Interviewer: The target is the bacterial UPF0102 protein COS84_09590: MKKLKVRGKRKELGQKGEEAAALYLRRKGYKIIEQNYRYSRLGEIDLIAQEGKDLVFVEVKTRSSLSFAEPEEAVNYQKQKRIIKLAQGYLLNQKLDQVSCRFDVVSIIIDQGGKIKSIKLIRDAFGE

The starting nanobody, numbered sequentially, is: EVQLVESGGGLVQAGGSLRLSCVASGITVSSRWMAWYRQPPGNERDWVATIYRENTDYADSVKGRFTVSRDNAKNTLYLQMNSLEPEDTATYYCWDMRKTIWGQGTLVTVSS

Here is the predicted structure of the unmutated complex.
């Protein structure tokens, strides 16, 4: 395995995770509005969706089944700040007012063959 | 229902200070994601400061001069504004992210 192939596999893993998350959320009744929403140089929000009356900002965490890192982690605080700031930008750019919002996390484990081993949805995970 | 009421605006000379208040009802301000925005005359609303739990963040134009804080006992968000400049003239709004609710605003005018 060459070093470049390992790097490409990481990008491919993340893309597969995000695609799997979108499909999973649709099956749960979410209506996907945006994918990979960028705002300024702050980065991007993985998914923006409508679920019922809620506008939902979704962070997708994808990791390999071969990882021996700690169990599924919550989004760390610095990442939460960045995501929330991106969401503020979205709300202002879309001129949205009086809309209920929340932040969800989708945690996905994928094996070496690209097979989804698990998907966990954590509703209202942060941003209280 | 969520309501936000700003107060404390007024006319102040450049270099002066003001403290704005945002009294909340229908929510508890502690730990909650809240922000201050301002709308200069004839312009769009600009972000000023954000508070979430114990963390704060500020627009570059106000860093070191403005401080956001809250008083949980009074269910109130504050914006302490020091070293005011004429460019700080605006209507100031507090904002609740979860409900995307704005207050009615309080006018700050900074004179030369």

Designer: Every structure and change in binding here is predicted, not measured.

Interviewer: The first trial pairs T100→R with I101→T in the binder's CDR3. Is binding predicted to be more or less avid?

Designer: Far less avid. T100 rests against target L91 and hydrogen-bonds to the backbone of target Q98 and V99, while I101 only grazes Q98. The variant has no reliable pose. Arginine may be too bulky there, but the two mutations can't be judged separately, and the start remains the parent sequence.

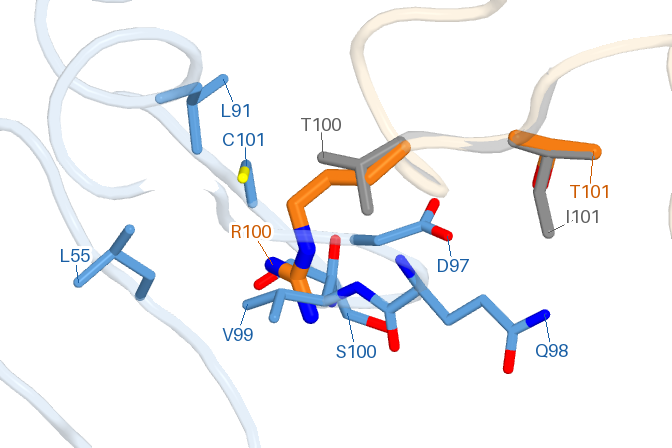
T100→R and I101→T overlaid on the earlier pose near target L91, Q98 and V99, with old side chains gray, new ones orange and target residues blue. These views use one predicted model apiece and draw its polar contacts as dashes; the description keeps to bonds found in a majority of the models.

Interviewer: Does M97→L, also in CDR3, improve predicted binding over the parent sequence?

Designer: Yes, it improves. Methionine touches target F103, and leucine adds target I84. Its branched side chain probably fits this hydrophobic patch more snugly. L97 is carried forward.

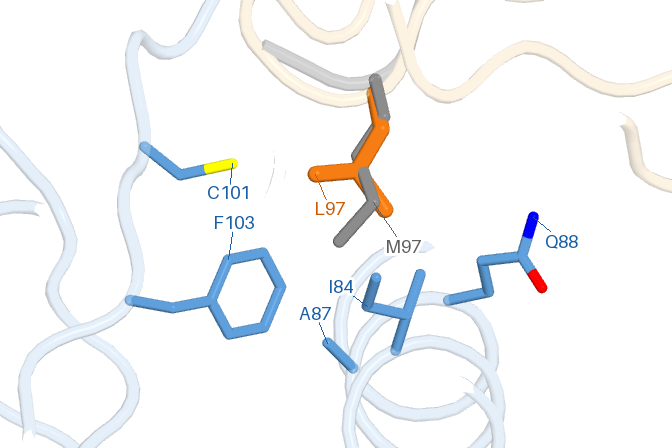
M97→L beside target I84 and F103.

Interviewer: What is the effect of T100→N on affinity?

Designer: Predicted affinity decreases, so T100 stays. Asparagine keeps target L91 and the backbone pairing with Q98, but trades threonine's other hydrogen bonds for one to target L96. Binder Y37 and W102 also lose target L92, and binder W95 loses L91, which suggests a disturbance of the nearby hydrophobic packing.

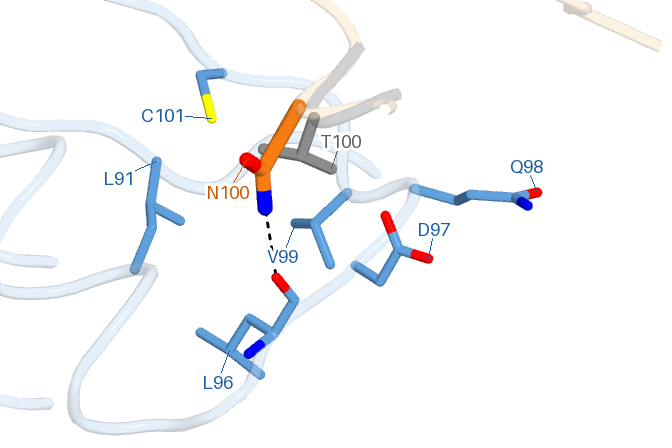
T100→N among target L91, L96, Q98 and V99.

Interviewer: True or false: W33→Y in CDR1 would favor binding.

Designer: True, by the prediction. Tryptophan lies against target K81 and I84. Tyrosine keeps I84 and both contacts and hydrogen-bonds to target Q88, although binder L97 loses its contact with I84. The smaller ring may sit better against this helix. Y33 joins the parent sequence.

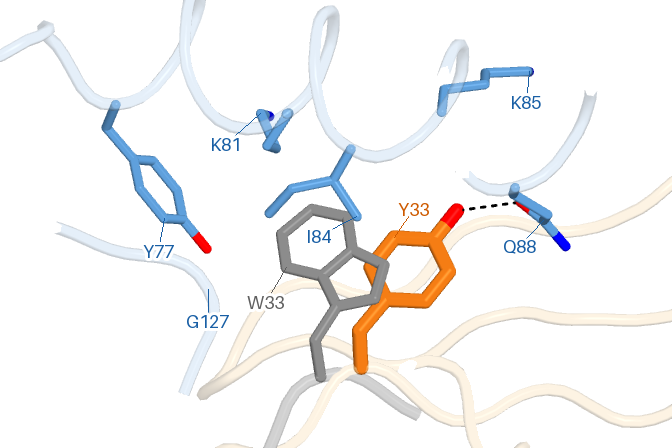
W33→Y near target K81, I84 and Q88.

Interviewer: Does R98→D in CDR3 damage the interface?

Designer: Yes, predicted binding suffers badly. R98 hydrogen-bonds to the backbone of target C101, lies along R102 and forms a salt bridge with D124. Aspartate would bring a negative charge toward that acid, and no dependable pose emerges. R98 stays.

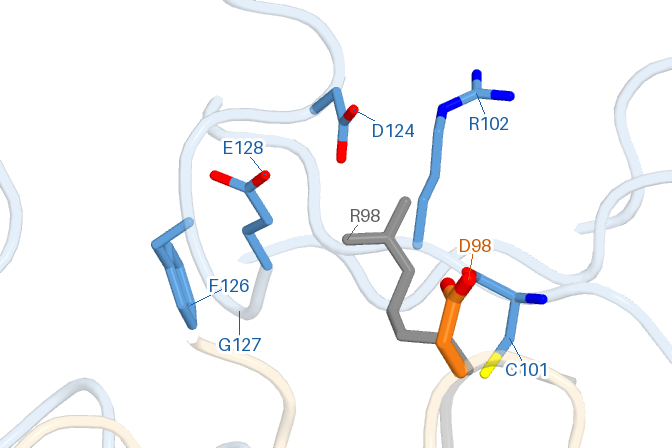
R98→D overlaid on the earlier pose near target C101, R102 and D124.

Interviewer: Where does S31→V with R32→Y, both in CDR1, land relative to the parent sequence?

Designer: Far below it in predicted binding. S31 skims target E128 and R32 leans on it, and both replacements touch it too. Elsewhere, binder N55 gains target K81, but binder Y52 loses target G127 and binder W95 loses target L92. Those losses, or removing a positive charge near E128, may explain the drop. Neither mutation is kept.

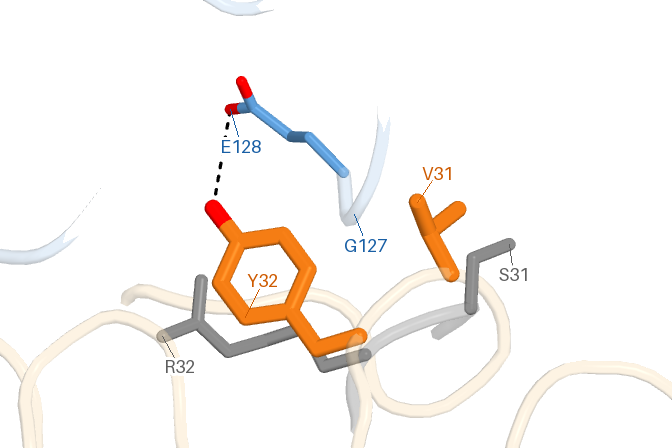
S31→V and R32→Y beside target G127 and E128.

Interviewer: Is the CDR1 variant Y33→F expected to bind more or less avidly?

Designer: About equally avidly. Phenylalanine still sits against target I84 and Q88, but lacks the hydroxyl that bonds to Q88. So the earlier gain probably owes more to the ring's fit than to that hydrogen bond. The parent sequence keeps Y33.

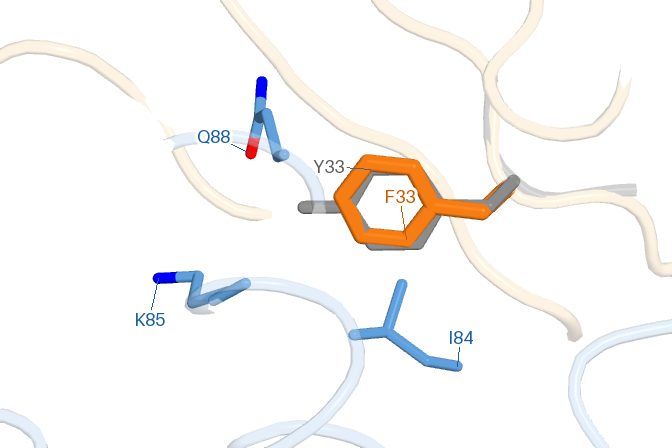
Y33→F against target I84 and Q88.

Interviewer: Does R98→N in CDR3 improve binding?

Designer: No, predicted binding declines steeply. Asparagine is neutral, yet the model still can't place the binder with confidence. Repulsion therefore can't be the whole story at this position. Arginine's reach along target R102 and its salt bridge to D124 seem to matter, and it stays.

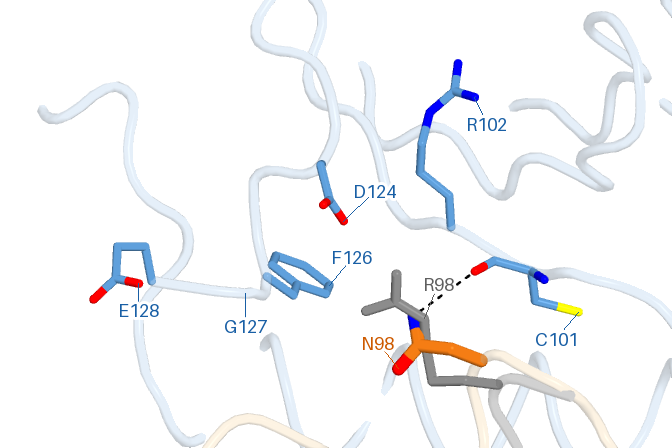
R98→N near target C101, R102 and D124.

Interviewer: How does L97→Y in CDR3 affect affinity?

Designer: Computed affinity falls sharply. In the current parent sequence, leucine meets target Q88, L91 and F103. Tyrosine keeps the last two and reaches I84 and C101, but binder W95 loses target L92 and binder R98 loses target R102. The large ring may displace its neighbors, so touching more of the target need not help. L97 remains.

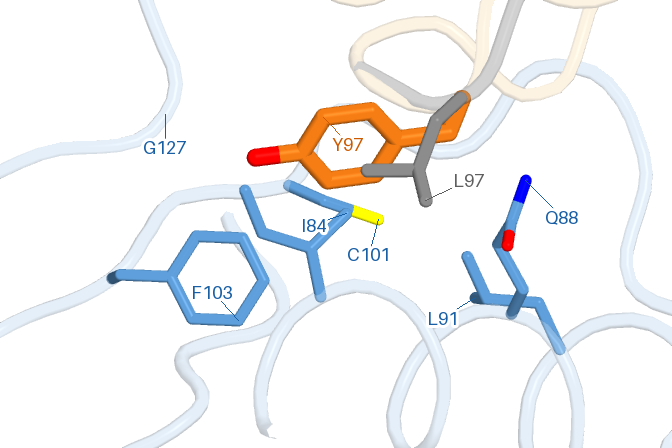
L97→Y among target I84, L91, C101 and F103.

Interviewer: True or false: R53→E in CDR2 with K99→S in CDR3 would favor binding.

Designer: False; the pair is predicted to disfavor it strongly. R53 only brushes target Y77 and Q80, whereas K99 pairs with the backbone of target V99 and hydrogen-bonds to S100. The variant yields no trustworthy pose, so I can't tell which mutation is responsible. Both are dropped.

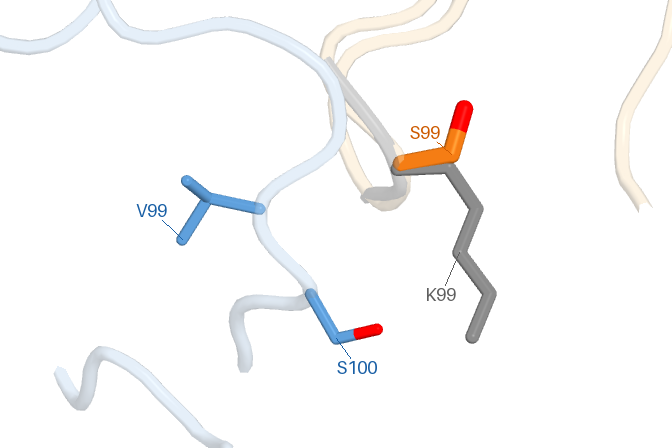
K99→S overlaid on the earlier pose beside target V99 and S100.

Interviewer: Does Y52→K in CDR2 harm the interface?

Designer: Yes, binding is expected to suffer severely. Y52 nestles among target Y77, K81, I84 and G127, with hydrogen bonds to Y77, Q80 and the G127 backbone. Lysine offers no flat ring and would bring positive charge near K81, which may be why no convincing pose appears. Y52 stays.

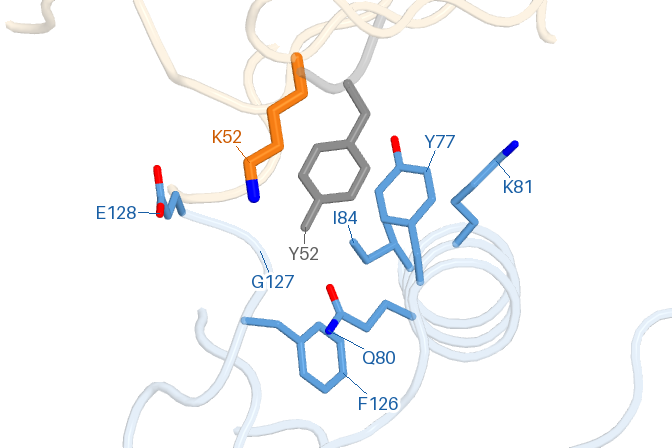
Y52→K among target Y77, Q80, K81, I84 and G127.

Interviewer: Where does R98→S in CDR3 land?

Designer: Far below the parent sequence in the prediction, again without a credible pose. Serine, like aspartate and asparagine, is short and can't form a salt bridge with target D124. Together they suggest that this position needs length, positive charge or both. R98 is retained.

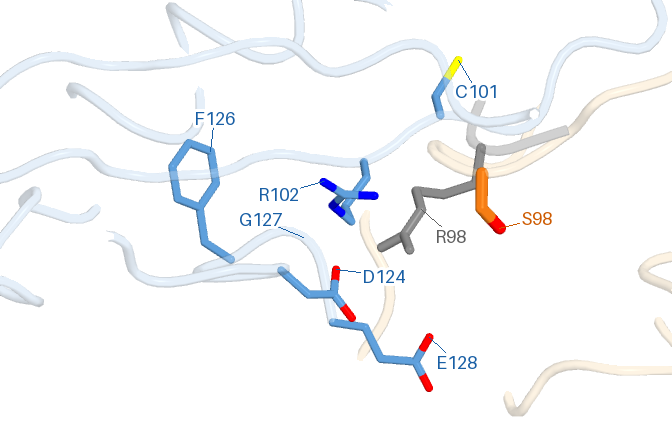
R98→S near target C101, R102 and D124.

Interviewer: With S31→N in CDR1 and N55→D in CDR2, is binding more or less avid?

Designer: More avid, as modelled. Binder residue 31 only grazes target E128 either way. N55 rests on target Y77, and aspartate adds a hydrogen bond to it and a salt bridge with target K81. That charge pairing is a plausible cause, though the mutations arrive together. Both enter the parent sequence.

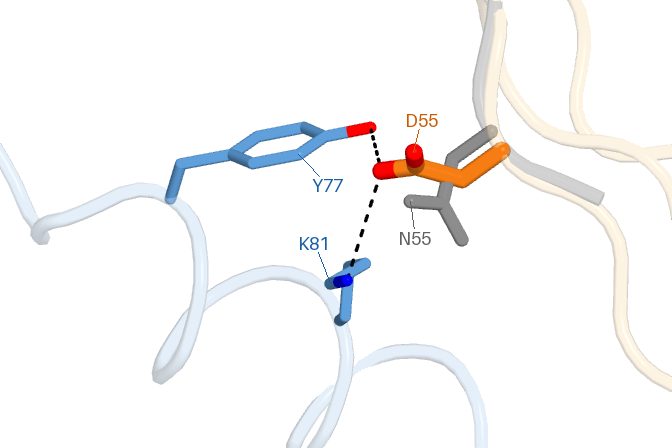
N55→D beside target Y77 and K81.

Interviewer: Does T100→Y in CDR3 improve binding?

Designer: No, predicted binding declines. Tyrosine spreads over target L91, L92, L96 and D97, but gives up threonine's hydrogen bonds to the backbone of Q98 and V99. Binder K99 also loses its pairing with target V99, and binder W95 loses target L91. The added packing apparently can't make up for this, so T100 stays.

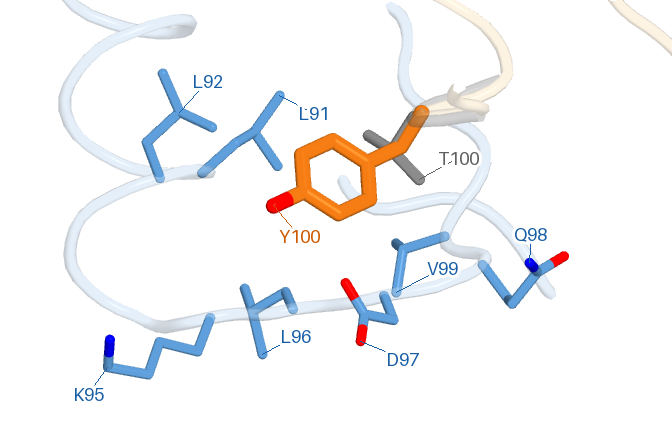
T100→Y among target L91, L92, L96, Q98 and V99.

Interviewer: What do A35→Y in CDR1 and T100→H in CDR3 do to affinity?

Designer: Predicted affinity decreases greatly. Tyrosine presses on target Q88, which alanine hardly reaches, while binder Y33 loses Q88 and binder Y52 loses its hydrogen bond to target Y77. Histidine bonds to the backbone of target L91 and L96 instead of Q98 and V99. Binder R98 gains a salt bridge with target E128, but the interface looks shifted, perhaps by crowding at either position. Neither mutation is kept.

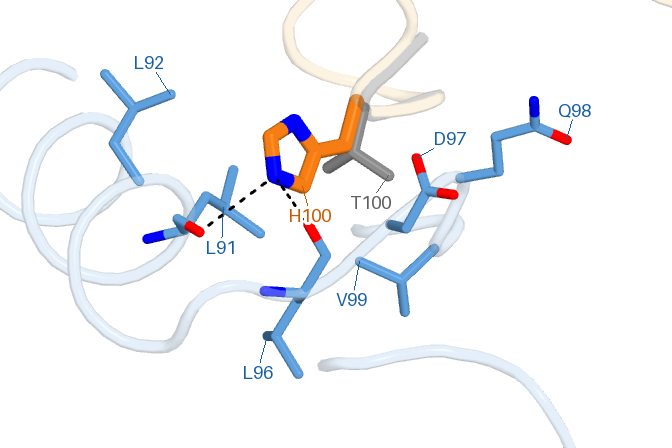
T100→H near target L91, L96, Q98 and V99.

Interviewer: True or false: D55→M in CDR2 would favor binding.

Designer: False; it is predicted to disfavor binding. Methionine still touches target Y77, but loses the hydrogen bond to it and the salt bridge with target K81. That supports the idea that aspartate's charge is useful here, and D55 stays.

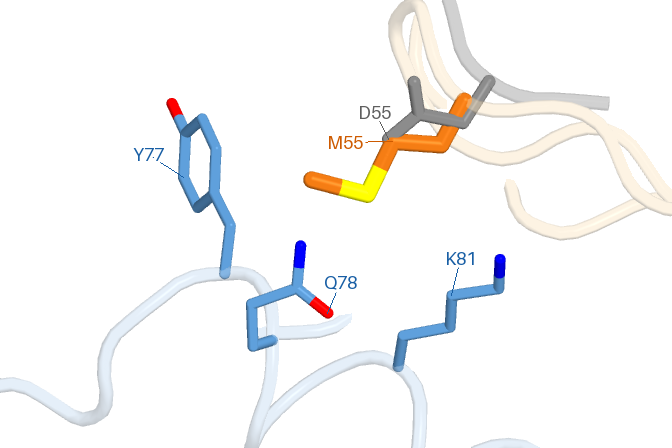
D55→M beside target Y77 and K81.

Interviewer: Which design is best overall?

Designer: The one carrying S31→N, W33→Y, N55→D and M97→L, which has a confidently modelled interface and is predicted to bind far better than the start: EVQLVESGGGLVQAGGSLRLSCVASGITVSNRYMAWYRQPPGNERDWVATIYREDTDYADSVKGRFTVSRDNAKNTLYLQMNSLEPEDTATYYCWDLRKTIWGQGTLVTVSS

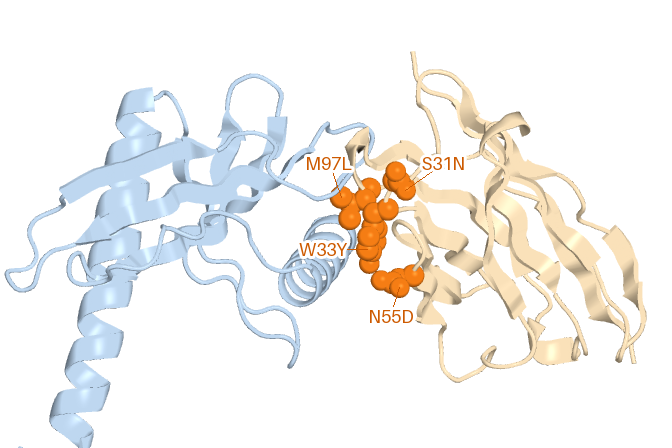
The whole final complex, with the target pale blue, the binder pale orange and side chains that differ from the start as orange spheres.

Interviewer: What does this target want from a binder?

Designer: The predictions favor close-fitting hydrophobic groups along the target's helix: leucine at binder 97, which also reaches target F103, and a single aromatic ring at 33, with or without a hydroxyl. Binder Y37, W95 and W102 cover target L92, though they are never varied. Tyrosine suits binder 52, where it combines packing with hydrogen bonds around target Y77, Q80 and G127.

They also favor complementary charges: arginine at binder 98 for target D124, and aspartate at 55 for target K81, alongside the unchanged binder D57 facing target K85. Compact threonine at 100 appears to preserve the backbone bonds between binder residues 98 to 100 and target Q98, V99 and C101.

The predictions weigh against short replacements at binder 98, lysine at 52, methionine at 55, a bulky ring at 97 and larger side chains at 100. Here, added contacts tend not to pay when they cost the neighbors their packing or backbone bonds.